The most distinctive feature of this site is a histidine on a helix crowded with positive charge. Lysines and an arginine share that helix, but so do a leucine and an isoleucine, so a binder has to deal with charge, grease and one aromatic ring that can also hydrogen-bond. The target is a bacterial GIY-YIG nuclease family protein, and the sequence used here may be one domain of it.

Target sequence: MSLILSGYIFNGPTSLVDYKHTDADGLFAIFYLKYPEKKVADYGVLYIGDTKEIEENPEFPKTHKKYQCWIEKGGHEENLYIGFCPTPGLMPKKKELIKRHLIYKYNPMCNK

The binder is an 85-residue minibinder that meets the target mainly through two helices.

Starting binder sequence: QDFSQYSPQEMKARAKAAEKIYDKLLPILEKYDAQDEKGPGYLTISKEAYERLKRRWHAAILVLLYYDFRVEPPLLAEEAAQNNQ

Co-folded model of the target and the binder:
């Protein structure tokens, strides 16, 4: 399953509590289900980040500086999901441009 | 908006200009982002001016993304339909 943000494919989303470490260079996004009791998978975007932030936090996700914002805005940890947009070999400036574009478009509650 | 109408030379010139705008505005917007995060009243420019700077900066990002990847940003409505299916 994938979610598409402005033409960029985010693999998953996978439950954040089931997160498994990956070495893939890219972007990640934190999602939540807007209506978890419904059969329709309607995700909101809480955060868009660089996988470097995961590499710098070996105990990710709980050690991430925005983790408490994700819990607060997503309701509870079991309603949080993570997706990955691989960018293998992409220059850091180009990855940053994509990230900032997505943050502008979606205005995630936790990127403030 | 419709980048396909420009020659490669025109797109290269536009990308150079956009890079200058991006680089100039980045530290300025980081300053204002930090002020806005602190809460009401910390922003030292009007809200309208702040939003205008963000729009100009984002327009530069779109030019750079098109030039480097030859990818047009998709429409938001199309994206929402895919995510809700």
């Amino acid at each position: 399953m994938s979610l598409i943000l402005s033409g960029y494919i985010f693999n998953g989303p996978t439950s954040l509590v089931d997160y498994k470490h990956t070495d893939a260079d890219g972007l990640f996004a934190i999602f939540y289900l807007k209506y978890p009791e419904k059969k329709v998978a309607d995700y909101g975007v809480l955060y868009i980040g660089d996988t470097k932030e995961i590499e710098e936090n070996p105990e990710f996700p709980k050690t991430h500086k925005k983790y408490q914002c994700w819990i607060e805005k997503g309701g509870h940890e079991e309603n949080l999901y993570i997706g990955f947009c691989p960018t293998p070999g992409l220059m850091p400036k180009k990855k940053e441009l994509i990230k900032r574009h997505l943050i502008y478009k979606y205005n995630p509650m936790c990127n403030k | 908006q419709d980048f396909s109408q420009y020659s490669p030379q025109e797109m290269k010139a536009r990308a150079k200009a956009a890079e200058k705008i991006y680089d100039k505005l980045l530290p300025i917007l980081e300053k204002y982002d930090a002020q806005d995060e602190k809460g009401p009243g910390y922003l030292t420019i009007s809200k309208e001016a702040y939003e205008r700077l963000k729009r100009r900066w984002h327009a530069a990002i779109l030019v750079l993304l098109y030039y480097d990847f030859r990818v047009e940003p998709p429409l938001l409505a199309e994206e929402a339909a895919q995510n809700n299916q």

The histidine is target His101. In the starting model, binder His58 hydrogen-bonds to it and also packs against target Tyr104. Around that pair, binder Ile61, Leu64, Leu65 and Phe69 cover target Leu97, Ile98 and Leu90, while binder Trp57 lies against target Arg100. On the binder's first helix, Glu19 and Asp23 form salt bridges with target Lys93, and Glu30 forms one with target Arg100.

The outcomes below are computational predictions, not experimental measurements, and the structures are computed models too. Each round changed the best design so far, called the parent sequence.

## Round 1: E37D

Glu37 sits at the end of the binder's first helix, where it packed against target Lys112, the last residue of the target chain. The edit kept the negative charge but shortened the side chain by one carbon.

The calculation put the two level, so the parent sequence stayed as it was. Asp37 still packed against Lys112, although the modelled pose shifted, which blurs any close comparison. The change in length was probably too small to matter at this spot.

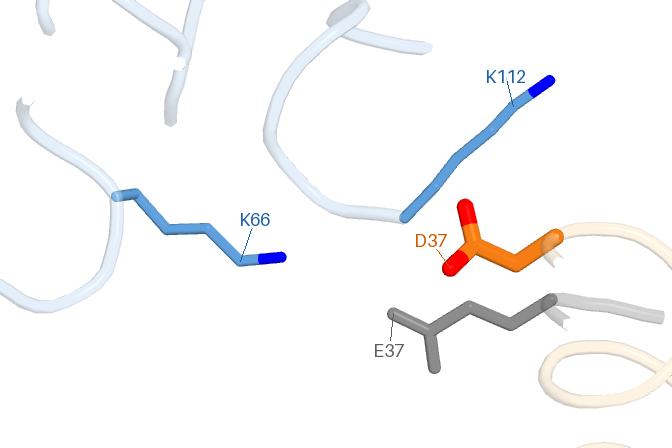
E37D in close-up, with the old side chain in gray, the new one in orange, and target residues Lys66 and Lys112 in blue. In every panel, a dashed line is a polar contact in that particular model; the text counts only contacts that most of the models share.

## Round 2: N83Q

Asn83 lies near the binder's C-terminus, at the far end of the second helix. It made only glancing contact with the target, near Leu3, Ile4, Leu5 and Ala41. Glutamine has the same amide group on a longer arm.

This edit was predicted to be harmless, and the parent sequence was kept. Gln83 had no lasting contact with the target, and the pose shifted again. With so little touching before the edit, there was probably little to lose.

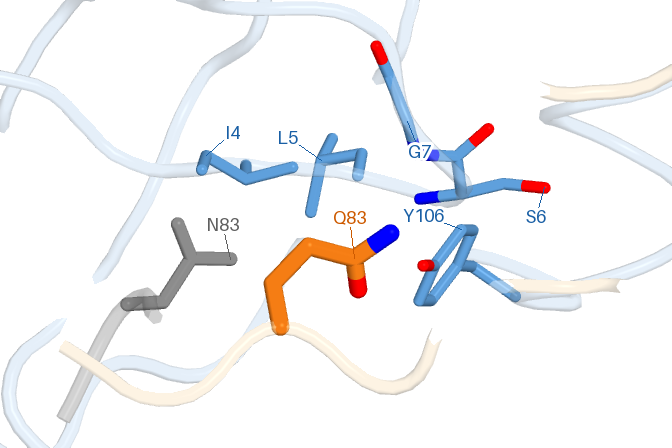
N83Q in close-up, with the old binder laid onto the new pose and target residues Ile4, Leu5, Ser6, Gly7 and Tyr106 drawn.

## Round 3: H58V

His58 is in the middle of the binder's second helix, hydrogen-bonded to target His101 and packed against both His101 and Tyr104. Valine is smaller, purely hydrophobic and unable to hydrogen-bond through its side chain.

H58V underperformed the parent sequence in silico by a large margin and was dropped. The model did not settle on a trustworthy pose, so the new contacts can't be read with any confidence. The likeliest reason is the loss of the polar ring that had paired with His101.

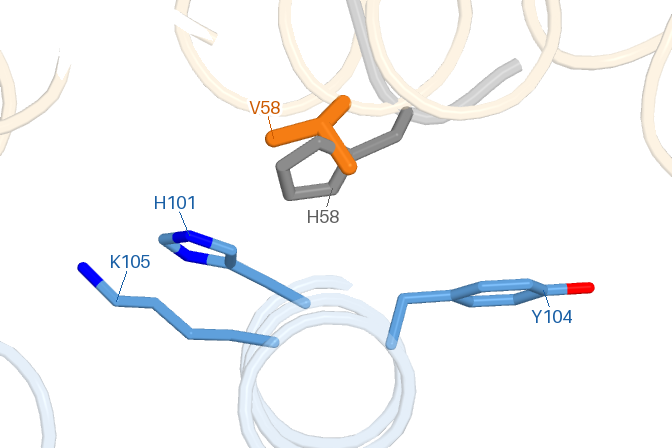
H58V in close-up, with target residues His101, Tyr104 and Lys105 drawn.

## Round 4: D68V

Asp68 is further along the second helix, lying against target Lys94. Opposite charges would seem a natural match, but the model showed packing here rather than a salt bridge. Valine removes the charge and offers a small hydrophobic surface.

The edit ranked better than its parent, so Val68 was carried forward. It packed against the same Lys94, while the salt bridge between binder Glu30 and target Arg100 disappeared from the model. The contacts alone don't account for the gain; one possibility is that an uncharged side chain is easier to bury beside the long carbon chain of a lysine.

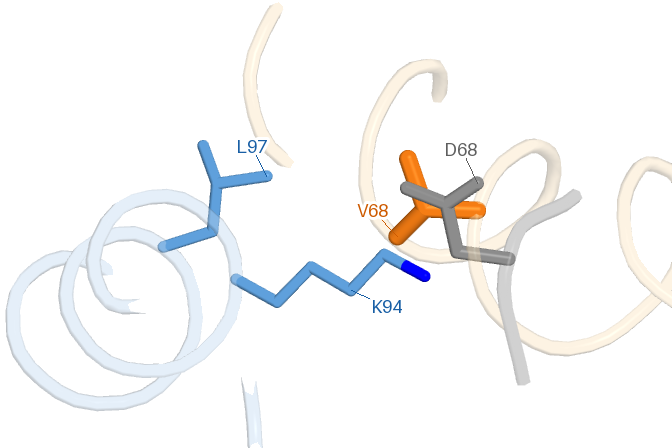
D68V in close-up, with target residues Lys94 and Leu97 drawn.

## Round 5: V68Y

The same position was changed again, this time starting from Val68, which packed against target Lys94. Tyrosine is much larger, with an aromatic ring and a hydroxyl group at its tip.

The calculation favored tyrosine over valine, and Tyr68 became part of the parent sequence. It kept the contact with Lys94 and added one with target Leu97. The extra reach of the ring, covering more hydrophobic surface, probably explains the improvement.

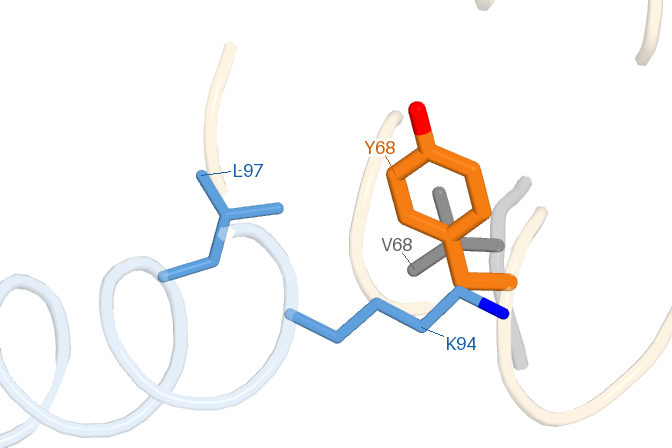
V68Y in close-up, with target residues Lys94 and Leu97 drawn.

## Round 6: E48A

Glu48 is near the start of the second helix and had no lasting contact with the target. Alanine removes its charge and most of its side chain.

The result was neutral, and Glu48 stayed. Ala48 touched nothing on the target either. The salt bridge between binder Glu30 and target Arg100 reappeared in this model, yet the ranking did not move. A position this far from the interface would be expected to have little direct effect.

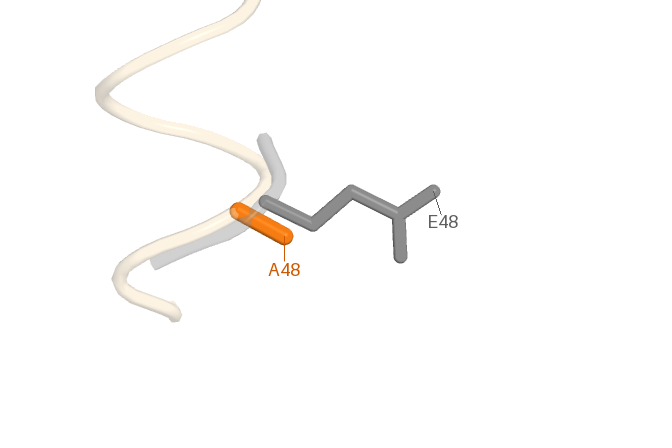
E48A in close-up, with no target residue close enough to be drawn.

## Round 7: D36E

Asp36 is next to Glu37 at the end of the first helix, but it did not contact the target. Glutamate carries the same charge on a side chain one carbon longer.

D36E ranked on a par with the parent sequence and was not adopted. The longer side chain still found no partner on the target, which fits the lack of any effect.

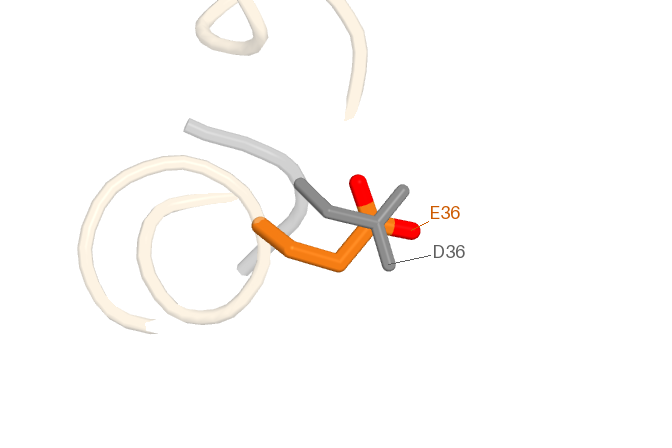
D36E in close-up, with no target residue close enough to be drawn.

## Round 8: L64F

Leu64 is on the inner face of the second helix, packed against target Leu97. Phenylalanine is also hydrophobic, but it is bulkier and has a flat, rigid ring.

The edit was predicted to be harmful, and strongly so; Leu64 was retained. Phe64 still packed against Leu97, and the Glu30–Arg100 salt bridge was present, so the listed contacts do not reveal the problem. A reasonable guess is that the larger ring did not fit a space that suited leucine.

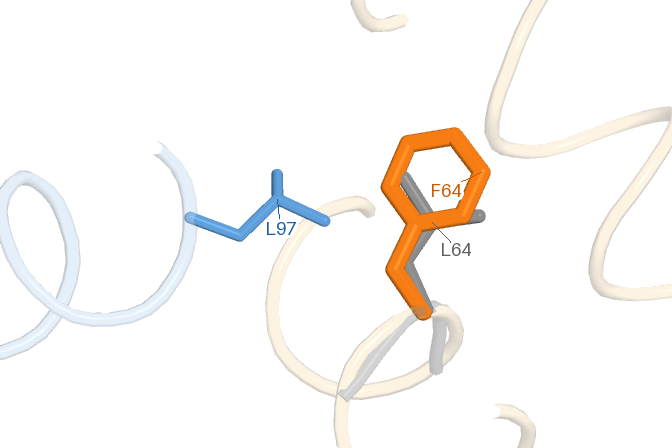
L64F in close-up, with target residue Leu97 drawn.

## Round 9: E19D

Glu19, on the first helix, formed a salt bridge with target Lys93. Aspartate preserves the charge on a shorter side chain.

In silico, the edit neither helped nor hurt, and the parent sequence was unchanged. Asp19 held on to the salt bridge with Lys93, and the one between binder Glu30 and target Arg100 came back as well. The shorter side chain evidently still reached its partner in the model, so a similar ranking is no surprise.

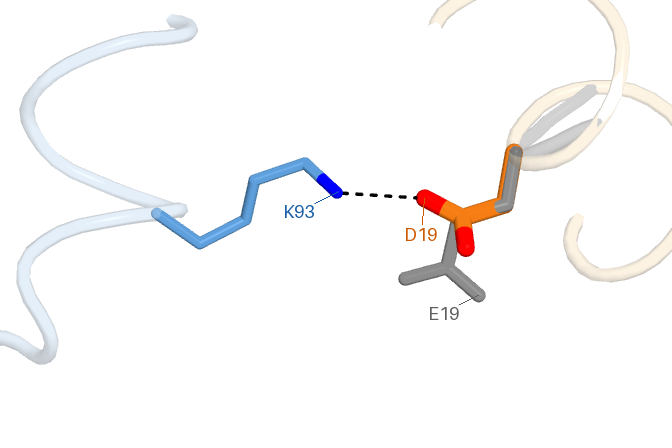
E19D in close-up, with target residue Lys93 drawn.

## Round 10: D23E

Asp23 is one helical turn beyond Glu19 and shared the same partner, target Lys93, through a salt bridge of its own. Here the edit lengthened the side chain and kept the charge.

The calculation was indifferent, and Asp23 remained. Glu23 made only marginal contact with Lys93, so its salt bridge was effectively gone. That the ranking held suggests this bridge contributed little, perhaps because Glu19 offers Lys93 a second negative charge.

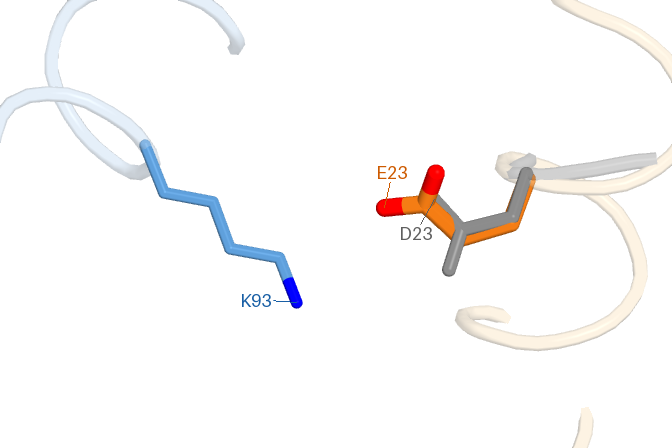
D23E in close-up, with target residue Lys93 drawn.

## Round 11: E19T

Position 19 came up again, with Glu19 still bridging to target Lys93 in the parent sequence. Threonine is shorter and uncharged, so it cannot form a salt bridge at all.

Even so, E19T was predicted to be harmless, and it was not carried forward. Thr19 only grazed Lys93, while the Glu30–Arg100 salt bridge returned. Taken with E19D, this suggests that the charge at position 19 is worth little in the calculation, possibly because it sits in an exposed place.

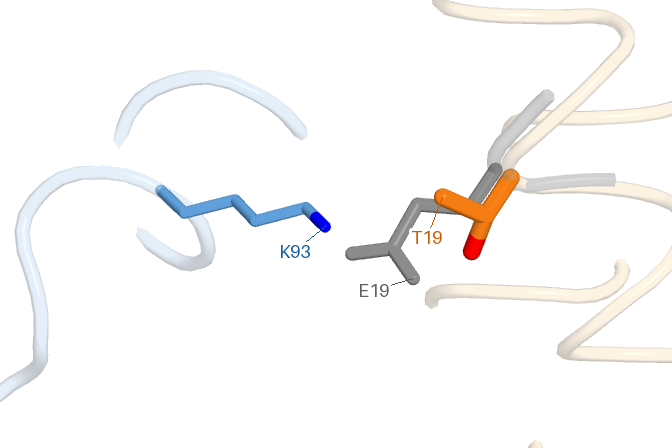
E19T in close-up, with target residue Lys93 drawn.

## Round 12: K20A

Lys20 is beside Glu19 on the first helix but had no lasting contact with the target. Alanine removes its positive charge and its long side chain.

This design tied with its parent, and Lys20 was kept. Ala20 made no contact, though neighboring Glu19 was now listed as packing against target Lys93. Lys20 appears to point away from the interface, which would explain why trimming it cost nothing.

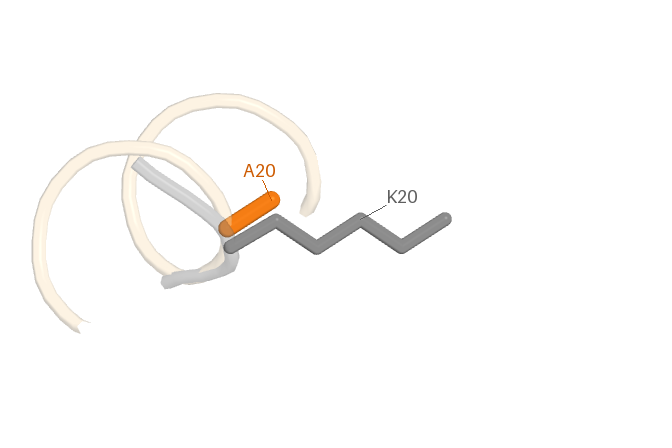
K20A in close-up, with no target residue close enough to be drawn.

## Round 13: L62E

Leu62, on the second helix, just reached target His101. Glutamate replaces a hydrophobic side chain with a charged one, a drastic change in character.

The ranking stayed about where it was, and Leu62 was retained. Glu62 also made only slight contact with His101. Elsewhere, binder Glu30 bridged to target Arg100 and binder His58 packed against target Lys105. Position 62 is probably at the rim, where a charge can remain in water.

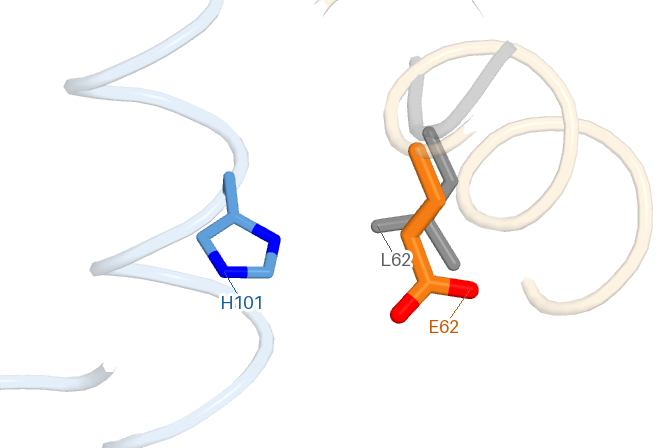
L62E in close-up, with target residue His101 drawn.

## Round 14: R55T

Arg55 is earlier on the second helix, at the fringe of target Tyr104. Threonine is far shorter and has no charge.

The edit made no real difference to the prediction, so Arg55 stayed. Thr55 had the same faint contact with Tyr104, and the Glu30–Arg100 salt bridge was again present. The arginine seems to have been doing little at the interface beforehand.

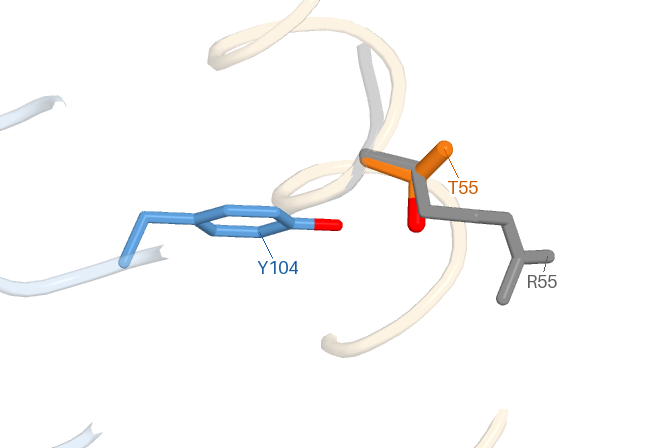
R55T in close-up, with target residue Tyr104 drawn.

## Round 15: H58L

This edit returned to His58, with its hydrogen bond to target His101 and its packing against His101 and Tyr104. Leucine is closer to histidine in size than valine is, but it is still purely hydrophobic.

H58L was heavily disfavored by the calculation, and the histidine was kept. Leu58 packed against His101 but lost both the hydrogen bond and the contact with Tyr104. New contacts elsewhere, Glu30 with Arg100 and binder Leu62 with His101, did not make up for it. Since valine also fared badly, the polar, aromatic character of histidine is the likely requirement.

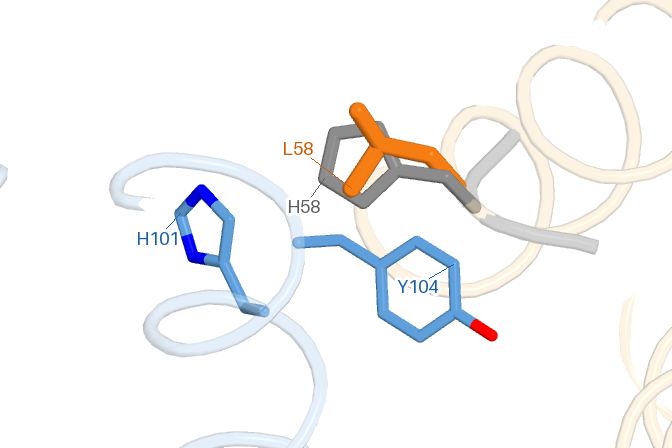
H58L in close-up, with target residues His101 and Tyr104 drawn.

## Round 16: E37K

Glu37 again packed against target Lys112 in the parent sequence. Lysine reverses the charge, setting positive beside positive.

Repulsion might be expected, but the design ranked much the same, and Glu37 remained. Lys37 still packed against Lys112. Both side chains are long and flexible, so they may be able to keep their charges apart. With E37D also neutral, this position looks undemanding.

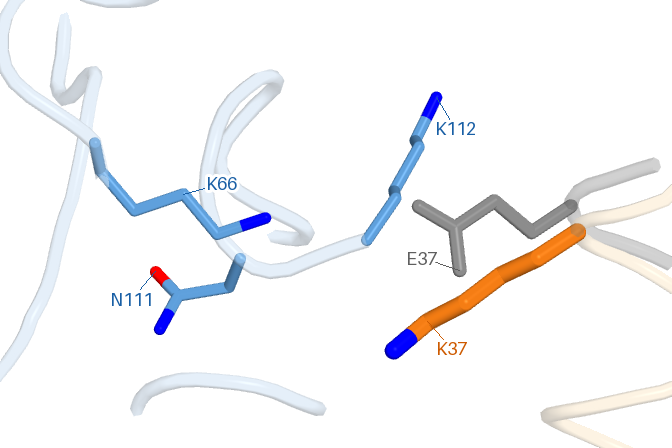
E37K in close-up, with target residues Lys66, Asn111 and Lys112 drawn.

## Round 17: L26K

Leu26, on the first helix, lay at the margin of target Arg100. Lysine adds length and a positive charge near a target surface that is already largely positive, though Glu96 is close by.

The edit was neutral in silico and was not adopted. Lys26 shifted its slight contact from Arg100 to Glu96, its natural electrostatic partner, but without forming a listed salt bridge. That weak an interaction probably explains the flat result.

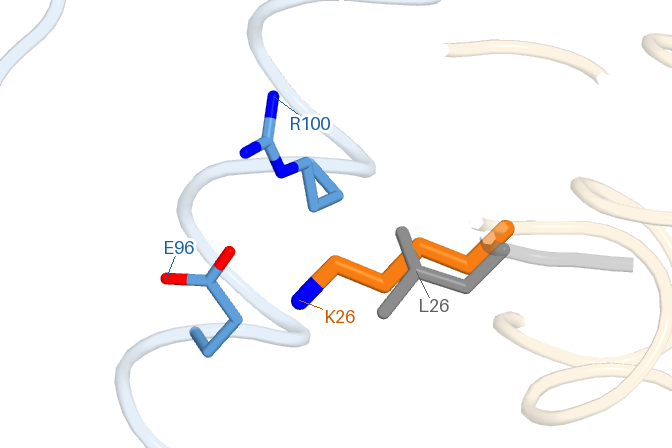
L26K in close-up, with target residues Glu96 and Arg100 drawn.

## The best design

The overall best was the V68Y design, which differs from the starting binder at a single position: Asp68 became Tyr68. It was predicted to be far better than the start, and its modelled interface is a confident one.

Final binder sequence: QDFSQYSPQEMKARAKAAEKIYDKLLPILEKYDAQDEKGPGYLTISKEAYERLKRRWHAAILVLLYYYFRVEPPLLAEEAAQNNQ

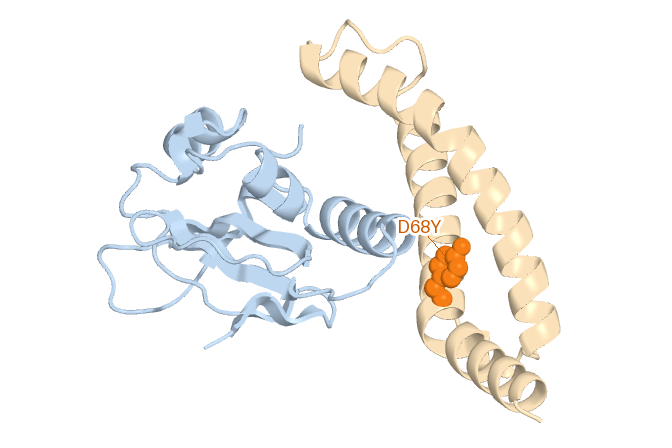
The whole final complex, with the target in pale blue, the binder in pale orange, and the side chain that differs from the start shown as orange spheres.

## What this target wants from a binder

The predictions favor a second helix that presents a precise mix of polar and hydrophobic side chains. Position 58 calls for histidine, which pairs with target His101 and packs against Tyr104; both hydrophobic replacements ranked far worse. Position 64 favors leucine against target Leu97, and the larger phenylalanine is best avoided.

Position 68 rewards an uncharged side chain with some reach. Valine improved on aspartate, and tyrosine improved on valine while touching both Lys94 and Leu97. An acidic residue beside a lysine is therefore not automatically the best choice. Binder Trp57, Ile61, Leu65 and Phe69 complete the modelled contact surface, but they were never varied, so their importance is assumed rather than tested.

The first helix looks more forgiving. Its acidic residues suit target Lys93 on paper, yet weakening either salt bridge singly changed little; losing both at once was not tried. The bridge between binder Glu30 and target Arg100 came and went without tracking the ranking, so it is a poor guide to design quality. Positions 20, 26, 36, 37, 48, 55, 62 and 83 tolerated the edits tried, which makes them possible places to adjust other properties, such as solubility. What the predictions advise against is giving up the histidine at 58 or crowding the leucine at 64 in exchange for extra contacts at the edge.